# Substitutions in a minibinder against xanthine phosphoribosyltransferase

The binder covers a surface made of a helix, nearby strands and their loops on xanthine phosphoribosyltransferase from Pseudomonadota, a purine salvage enzyme. All structures and outcomes here are computed predictions, not experimental measurements.

Target sequence: MSEKYYIGWDDFHRHTKKLAGQIKQAGNFNKIVAVSRGGLLPAGIIAYELDIRNCETINMSSYDNNYDRRPDDKIELHADLSGVDEQTLIIDDLSDSGRTFRILRGMFPKAKFVSVYAKPQGAGEVDIYAERLPDEWIVFPWDL

Starting sequence of the 63-residue minibinder: SDEDEEEIKEFLKDYLKFFAKVMKLTIKNNKGNPEKIKEFAEFLVEDFLEQKKKFKKKKAKKQ

Predicted starting complex, target first:
């Protein structure tokens, strides 16, 4: 790893509130599905900013960018996934490669996919993002 | 080796379970659009090849 890009809590908070504002302009939403774990943090802020009480999580059982993760984890799909529609936000912290959103978009084509951040290679899979990041190793404040 | 072959078989079984779950919802939620379903299935094949490559890379580092 050659370079690291650091994001502080104050930047993250400001960027997530920016995202909430962009979402408000894009439509009316009544359900949040956070991509566990990274999506949990922005989803909490956005839930309060948009006054959305219906919050669920999805856990994608697959390899991630960390080679230490095992492939035997399961996709954890909540019971109300038949209620995913045009008023559903699927939220993550970062779209890196776009893999997670590409998979979820196939399963839930009507949902709106949002993330606080996107790298160049992952931006095409995000409907709304607040900030573009360089293609570097991102160090979030909760990883310190 | 026989241990490597068994580990790859377990990876394939796990990915097949993942593939089945994802495709079931994709087909259900994209009824009437077989070309979207086809494109997504093609993407999942490419995803499988990439995940297999990462799995083999992880094993090589541990050895």

Each design makes one substitution in the parent sequence, meaning the best binder so far.

1. What does F11R, in the binder's first helix, do? Result: It is predicted to weaken binding. Phe11 only grazes target Tyr63 and Pro71, whereas arginine hydrogen-bonds to the backbone of target Asn66 and Tyr67 and lies against Tyr67 and Arg69. Placing a positive charge beside Arg69 may offset these added contacts.

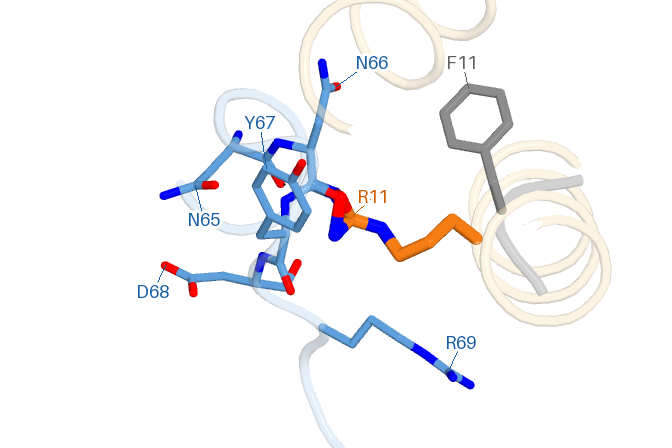
F11R near target Asn66, Tyr67 and Arg69, with the old binder laid onto the new pose, the old side chain gray, the new one orange and target residues blue. These views use one predicted model apiece and draw its polar contacts as dashes; the text follows the consensus of the predictions, so the two can differ.

2. How does N29D, late in the first helix, fare? Result: The modelled interface deteriorates sharply. Asn29 hydrogen-bonds to the backbone of target Met107 and rests against Pro109. With aspartate, the binder cannot be placed reliably, possibly because this charged side chain cannot donate a hydrogen bond to a backbone carbonyl.

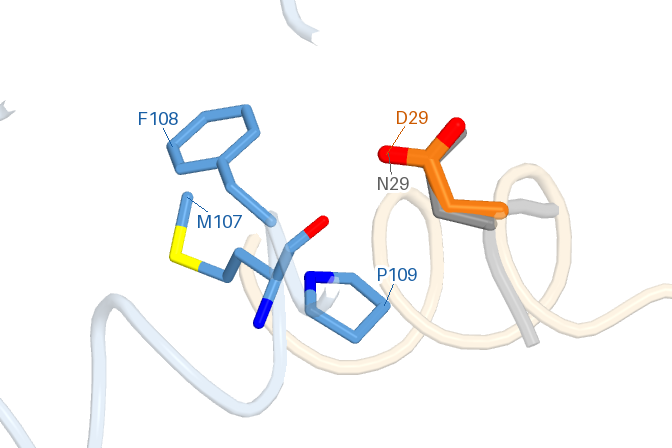
N29D with target Met107, Phe108 and Pro109.

3. What follows from N30S, in the loop between the binder's helices? Result: It is expected to reduce affinity greatly. Asn30 hydrogen-bonds to the backbone of target Gly106, but serine makes no lasting contact and the binder shifts. Serine is probably too short to reach.

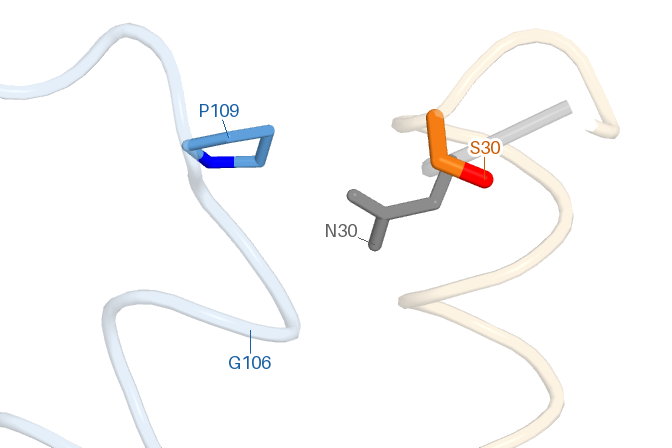
N30S with target Gly106 and Pro109.

4. How does F11I, in the first helix, compare? Result: It is inferior by the score. Light contact with target Tyr63 and Pro71 gives way to light contact with Asn66 and Arg69. Binder Asp14 gains a salt bridge to target Arg69 and binder Phe40 meets target Arg102, while binder Asp47 stops packing against target Arg99. These mixed changes do not clearly explain the outcome.

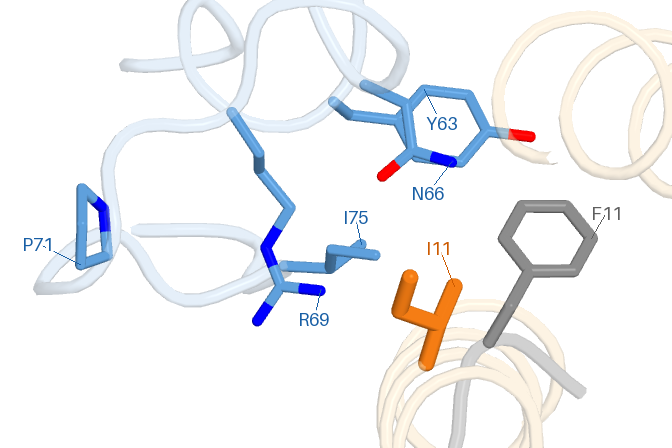
F11I with target Tyr63, Asn66, Arg69 and Pro71.

5. What is the effect of F43Q, in the second helix? Result: Binding is predicted to weaken. Phe43 lies against target Arg102 and Ile103, whereas glutamine only brushes Arg102, suggesting that the ring's nonpolar surface matters. The binder shifts: its Phe11 meets target Tyr67, its Thr26 loses a hydrogen bond to the target Gly106 backbone, and its Asn29 leaves target Pro109.

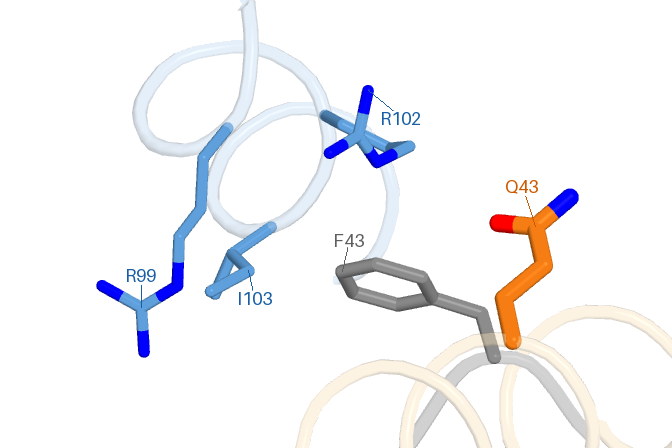
F43Q with target Arg99, Arg102 and Ile103.

6. What about F43E at the same position? Result: The modelled interface deteriorates. Despite its opposite charge, glutamate hardly touches target Arg102, and it loses Ile103. The same contacts of binder Thr26 and Asn29 disappear as with glutamine. Charge apparently cannot replace aromatic packing here.

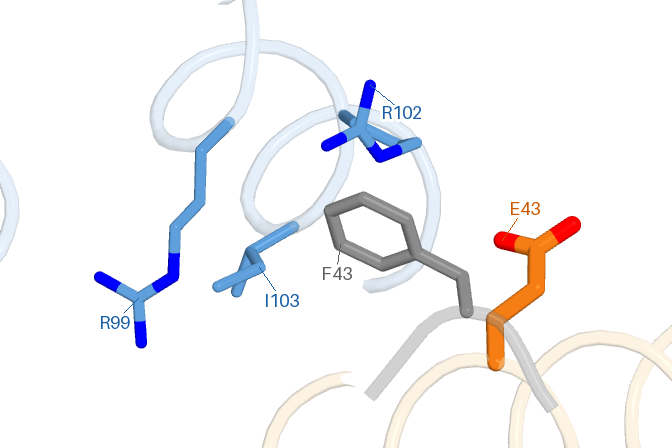
F43E with target Arg99, Arg102 and Ile103.

7. How does K58N, late in the second helix, fare? Result: Predicted binding is about the same, and the parent sequence stays. Lys58 rests against target Tyr67, while asparagine finds no steady partner, so that contact seems to contribute little.

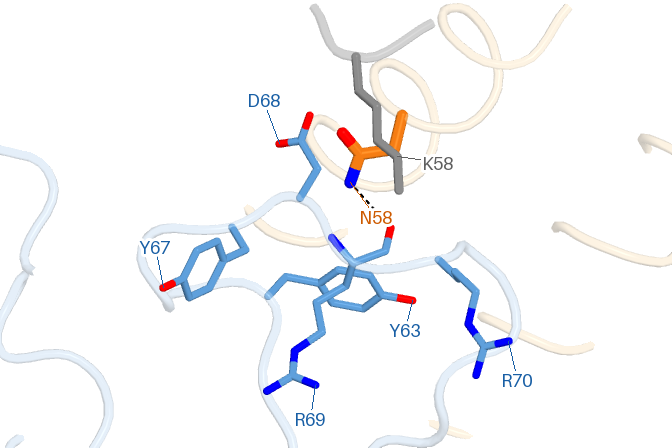
K58N with target Tyr63, Tyr67 and Arg69.

8. What does N29Y do in the first helix? Result: It is expected to reduce affinity. Tyrosine trades target Met107 and Pro109 for backbone hydrogen bonds to Leu81, Gly83 and Val84 and packing against Val84 and Phe108. The binder moves, bringing its Asn30 against target Pro109 and its Phe40 against target Met107, while its Thr26 leaves target Gly106. The bulky ring may force a less favorable fit.

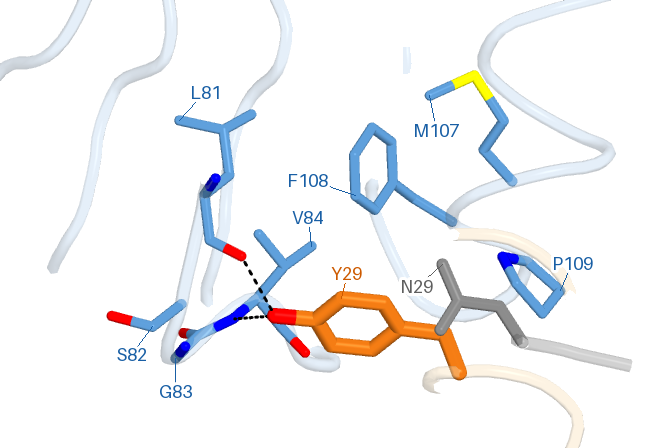
N29Y with target Leu81, Gly83, Val84 and Phe108.

9. And N29A, with a small side chain there? Result: This design is inferior by the score. Alanine still touches target Pro109 but loses the hydrogen bond to Met107. The binder shifts, and its Thr26 loses the bond to target Gly106, suggesting that asparagine helps position the helix.

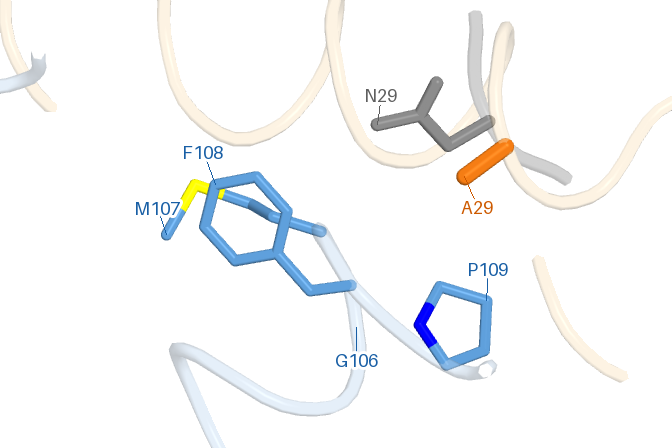
N29A with target Gly106, Met107 and Pro109.

10. What happens when K58D reverses a charge in the second helix? Result: Expected affinity is essentially unchanged, and the substitution is not kept. Contact with target Tyr67 disappears and the binder shifts, again implying that this lysine is dispensable.

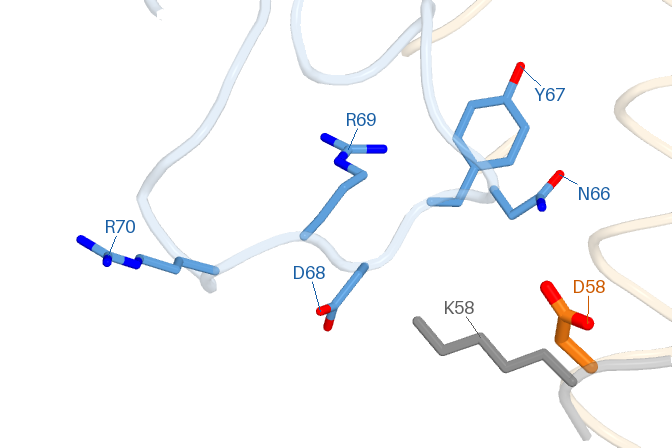
K58D with target Tyr67, Asp68 and Arg69.

11. How does N29R, in the first helix, compare? Result: It is predicted to weaken binding. Arginine keeps the links to target Met107 and Pro109, adds a hydrogen bond to the Leu81 backbone, and packs against Leu81, Met107 and Phe108. Binder Asp14 also gains a salt bridge to target Arg69. The contacts do not explain the decline, but bonding to Met107 is evidently not enough.

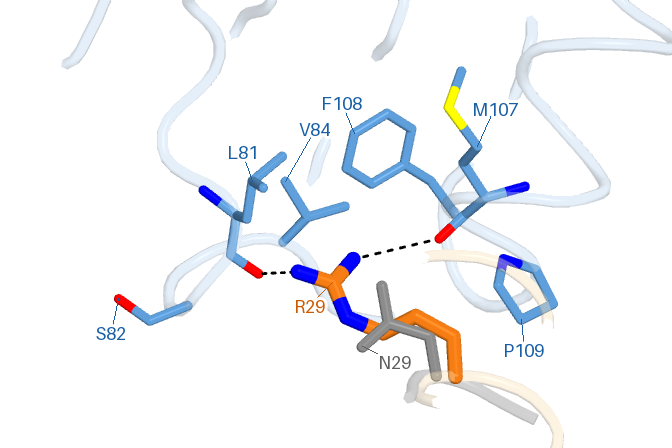
N29R with target Leu81, Met107, Phe108 and Pro109.

12. What follows from L25I, in the first helix? Result: The modelled interface improves, and L25I enters the parent sequence. Leucine touches target Met107, while isoleucine reaches Phe108 too, so its branching may fit this hydrophobic patch better. The gain comes although binder Thr26 loses its hydrogen bond to target Gly106 and binder Asn29 leaves target Pro109.

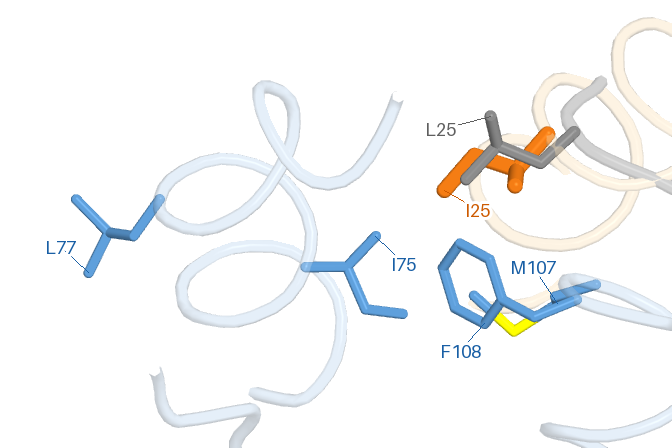
L25I with target Leu77, Met107 and Phe108.

13. What does N30F do in the binder's loop? Result: The design is far inferior by the score to its L25I parent. Phenylalanine lies against target Pro109 but cannot hydrogen-bond to Gly106. Together with N30S, this points to that backbone bond as an important anchor.

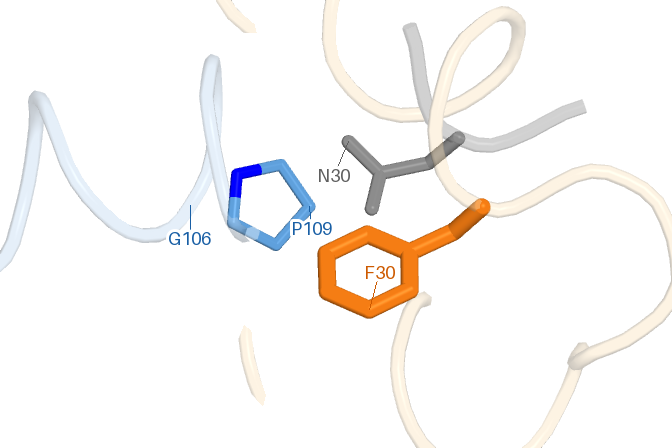
N30F with target Gly106 and Pro109.

14. How does F40Q, in the second helix, fare? Result: It is expected to enhance affinity, and it joins L25I in the parent sequence. Packing against target Ile103 and Gly106 gives way to hydrogen bonds with Arg102 and the Ile103 backbone, so an amide seems to suit the polar groups here. Binder Phe18 also gains packing against target Leu77, binder Lys21 bonds to that residue's backbone, and the backbone of binder Glu39 bonds to target Arg102.

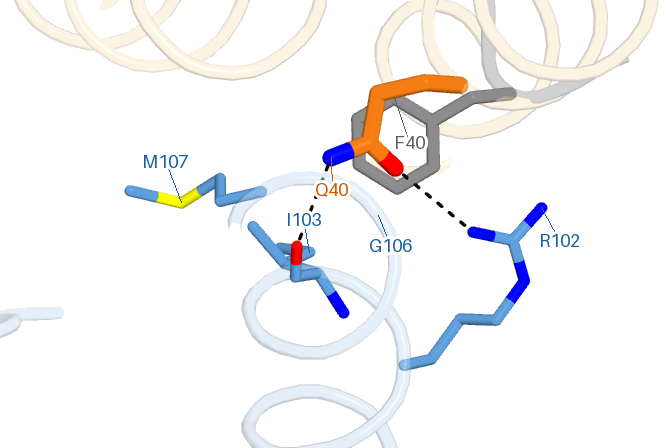
F40Q with target Arg102, Ile103 and Gly106.

15. What is the effect of T26S, in the first helix? Result: The design is about level by the score, so threonine stays. Serine exchanges packing against target Gly106 for a hydrogen bond to its backbone, apparently an even trade.

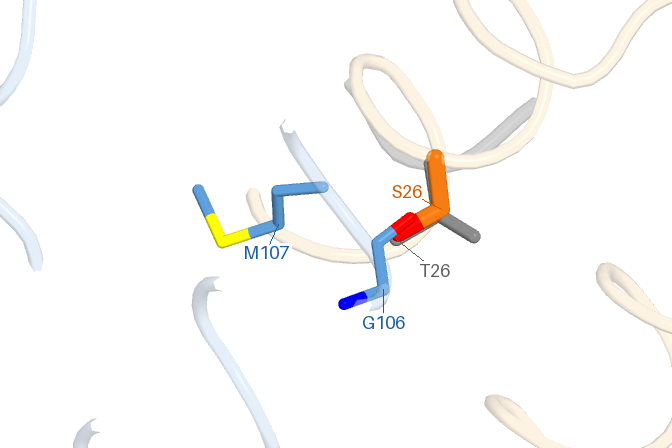
T26S with target Gly106 and Met107.

16. What about F43W, in the second helix? Result: Predicted binding hardly changes, and phenylalanine stays. Tryptophan keeps the packing against target Arg102 and Ile103 and adds Arg99, while binder Glu39 loses its backbone bond to target Arg102. Either aromatic ring seems to serve.

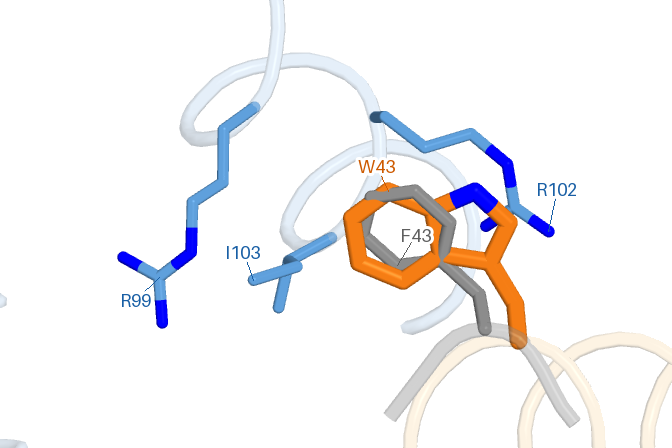
F43W with target Arg99, Arg102 and Ile103.

17. How does L44E, in the second helix, compare? Result: Binding is predicted to weaken greatly. Leucine packs against target Ile103, which glutamate only skims, and a charge is probably costly in this nonpolar spot. Binder Phe11 moves from target Tyr63 to Arg69, and binder Gln51 loses its bond to the target Tyr63 backbone. A new hydrogen bond from binder Tyr15 to target Arg99 and contact between binder Phe18 and target Tyr63 do not compensate.

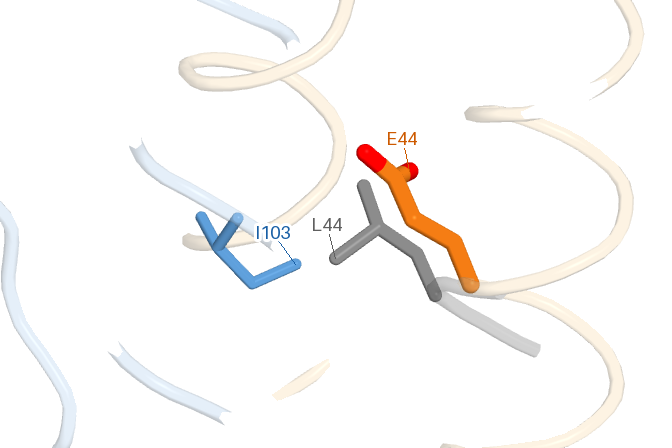
L44E with target Ile103.

18. What does K62M do at the end of the second helix? Result: The modelled interface is about as good as before, and the substitution is not kept. Binder Lys62 only grazes target Pro71 and methionine makes no consistent contact, so little seems to be at stake.

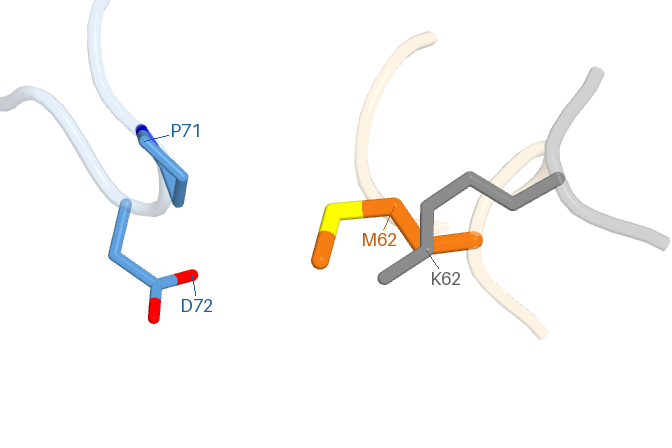
K62M with target Pro71 and Asp72.

The best design carries L25I and F40Q. It is far superior to the start by the score, and its interface is predicted with confidence.

Final sequence: SDEDEEEIKEFLKDYLKFFAKVMKITIKNNKGNPEKIKEQAEFLVEDFLEQKKKFKKKKAKKQ

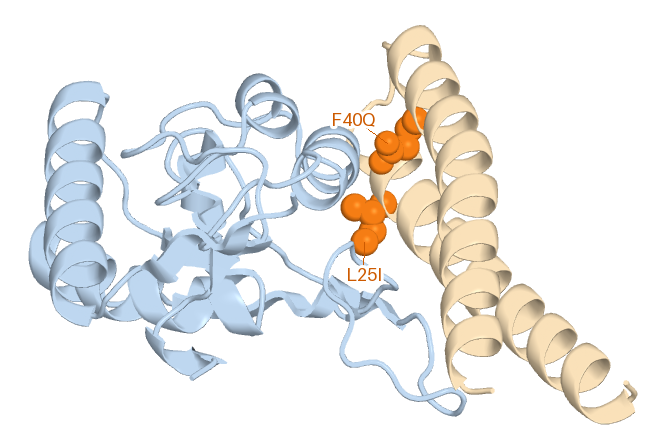
The final complex, with the target pale blue, the binder pale orange and the L25I and F40Q side chains as orange spheres.

The predictions favor a binder that covers target Ile75, Leu77, Ile103, Met107 and Phe108 with nonpolar side chains: isoleucine at 25, an aromatic ring at 43 and leucine at 44, alongside the untested Phe18 and Val22. Around this patch they favor neutral amides, with binder Asn29 and Asn30 bonding to the backbone of target Met107 and Gly106, and binder Gln40 to target Arg102 and the Ile103 backbone. Binder Asp47 pairs with target Arg99, and binder Phe11, Gln51 and Phe55 meet target Tyr63. Of these four, only position 11 is varied, and it prefers phenylalanine to arginine or isoleucine.

Binder positions 26, 58 and 62 tolerate the substitutions tried. The predictions argue against replacing either asparagine at 29 and 30, placing glutamine or glutamate at 43, or putting a negative charge at 44.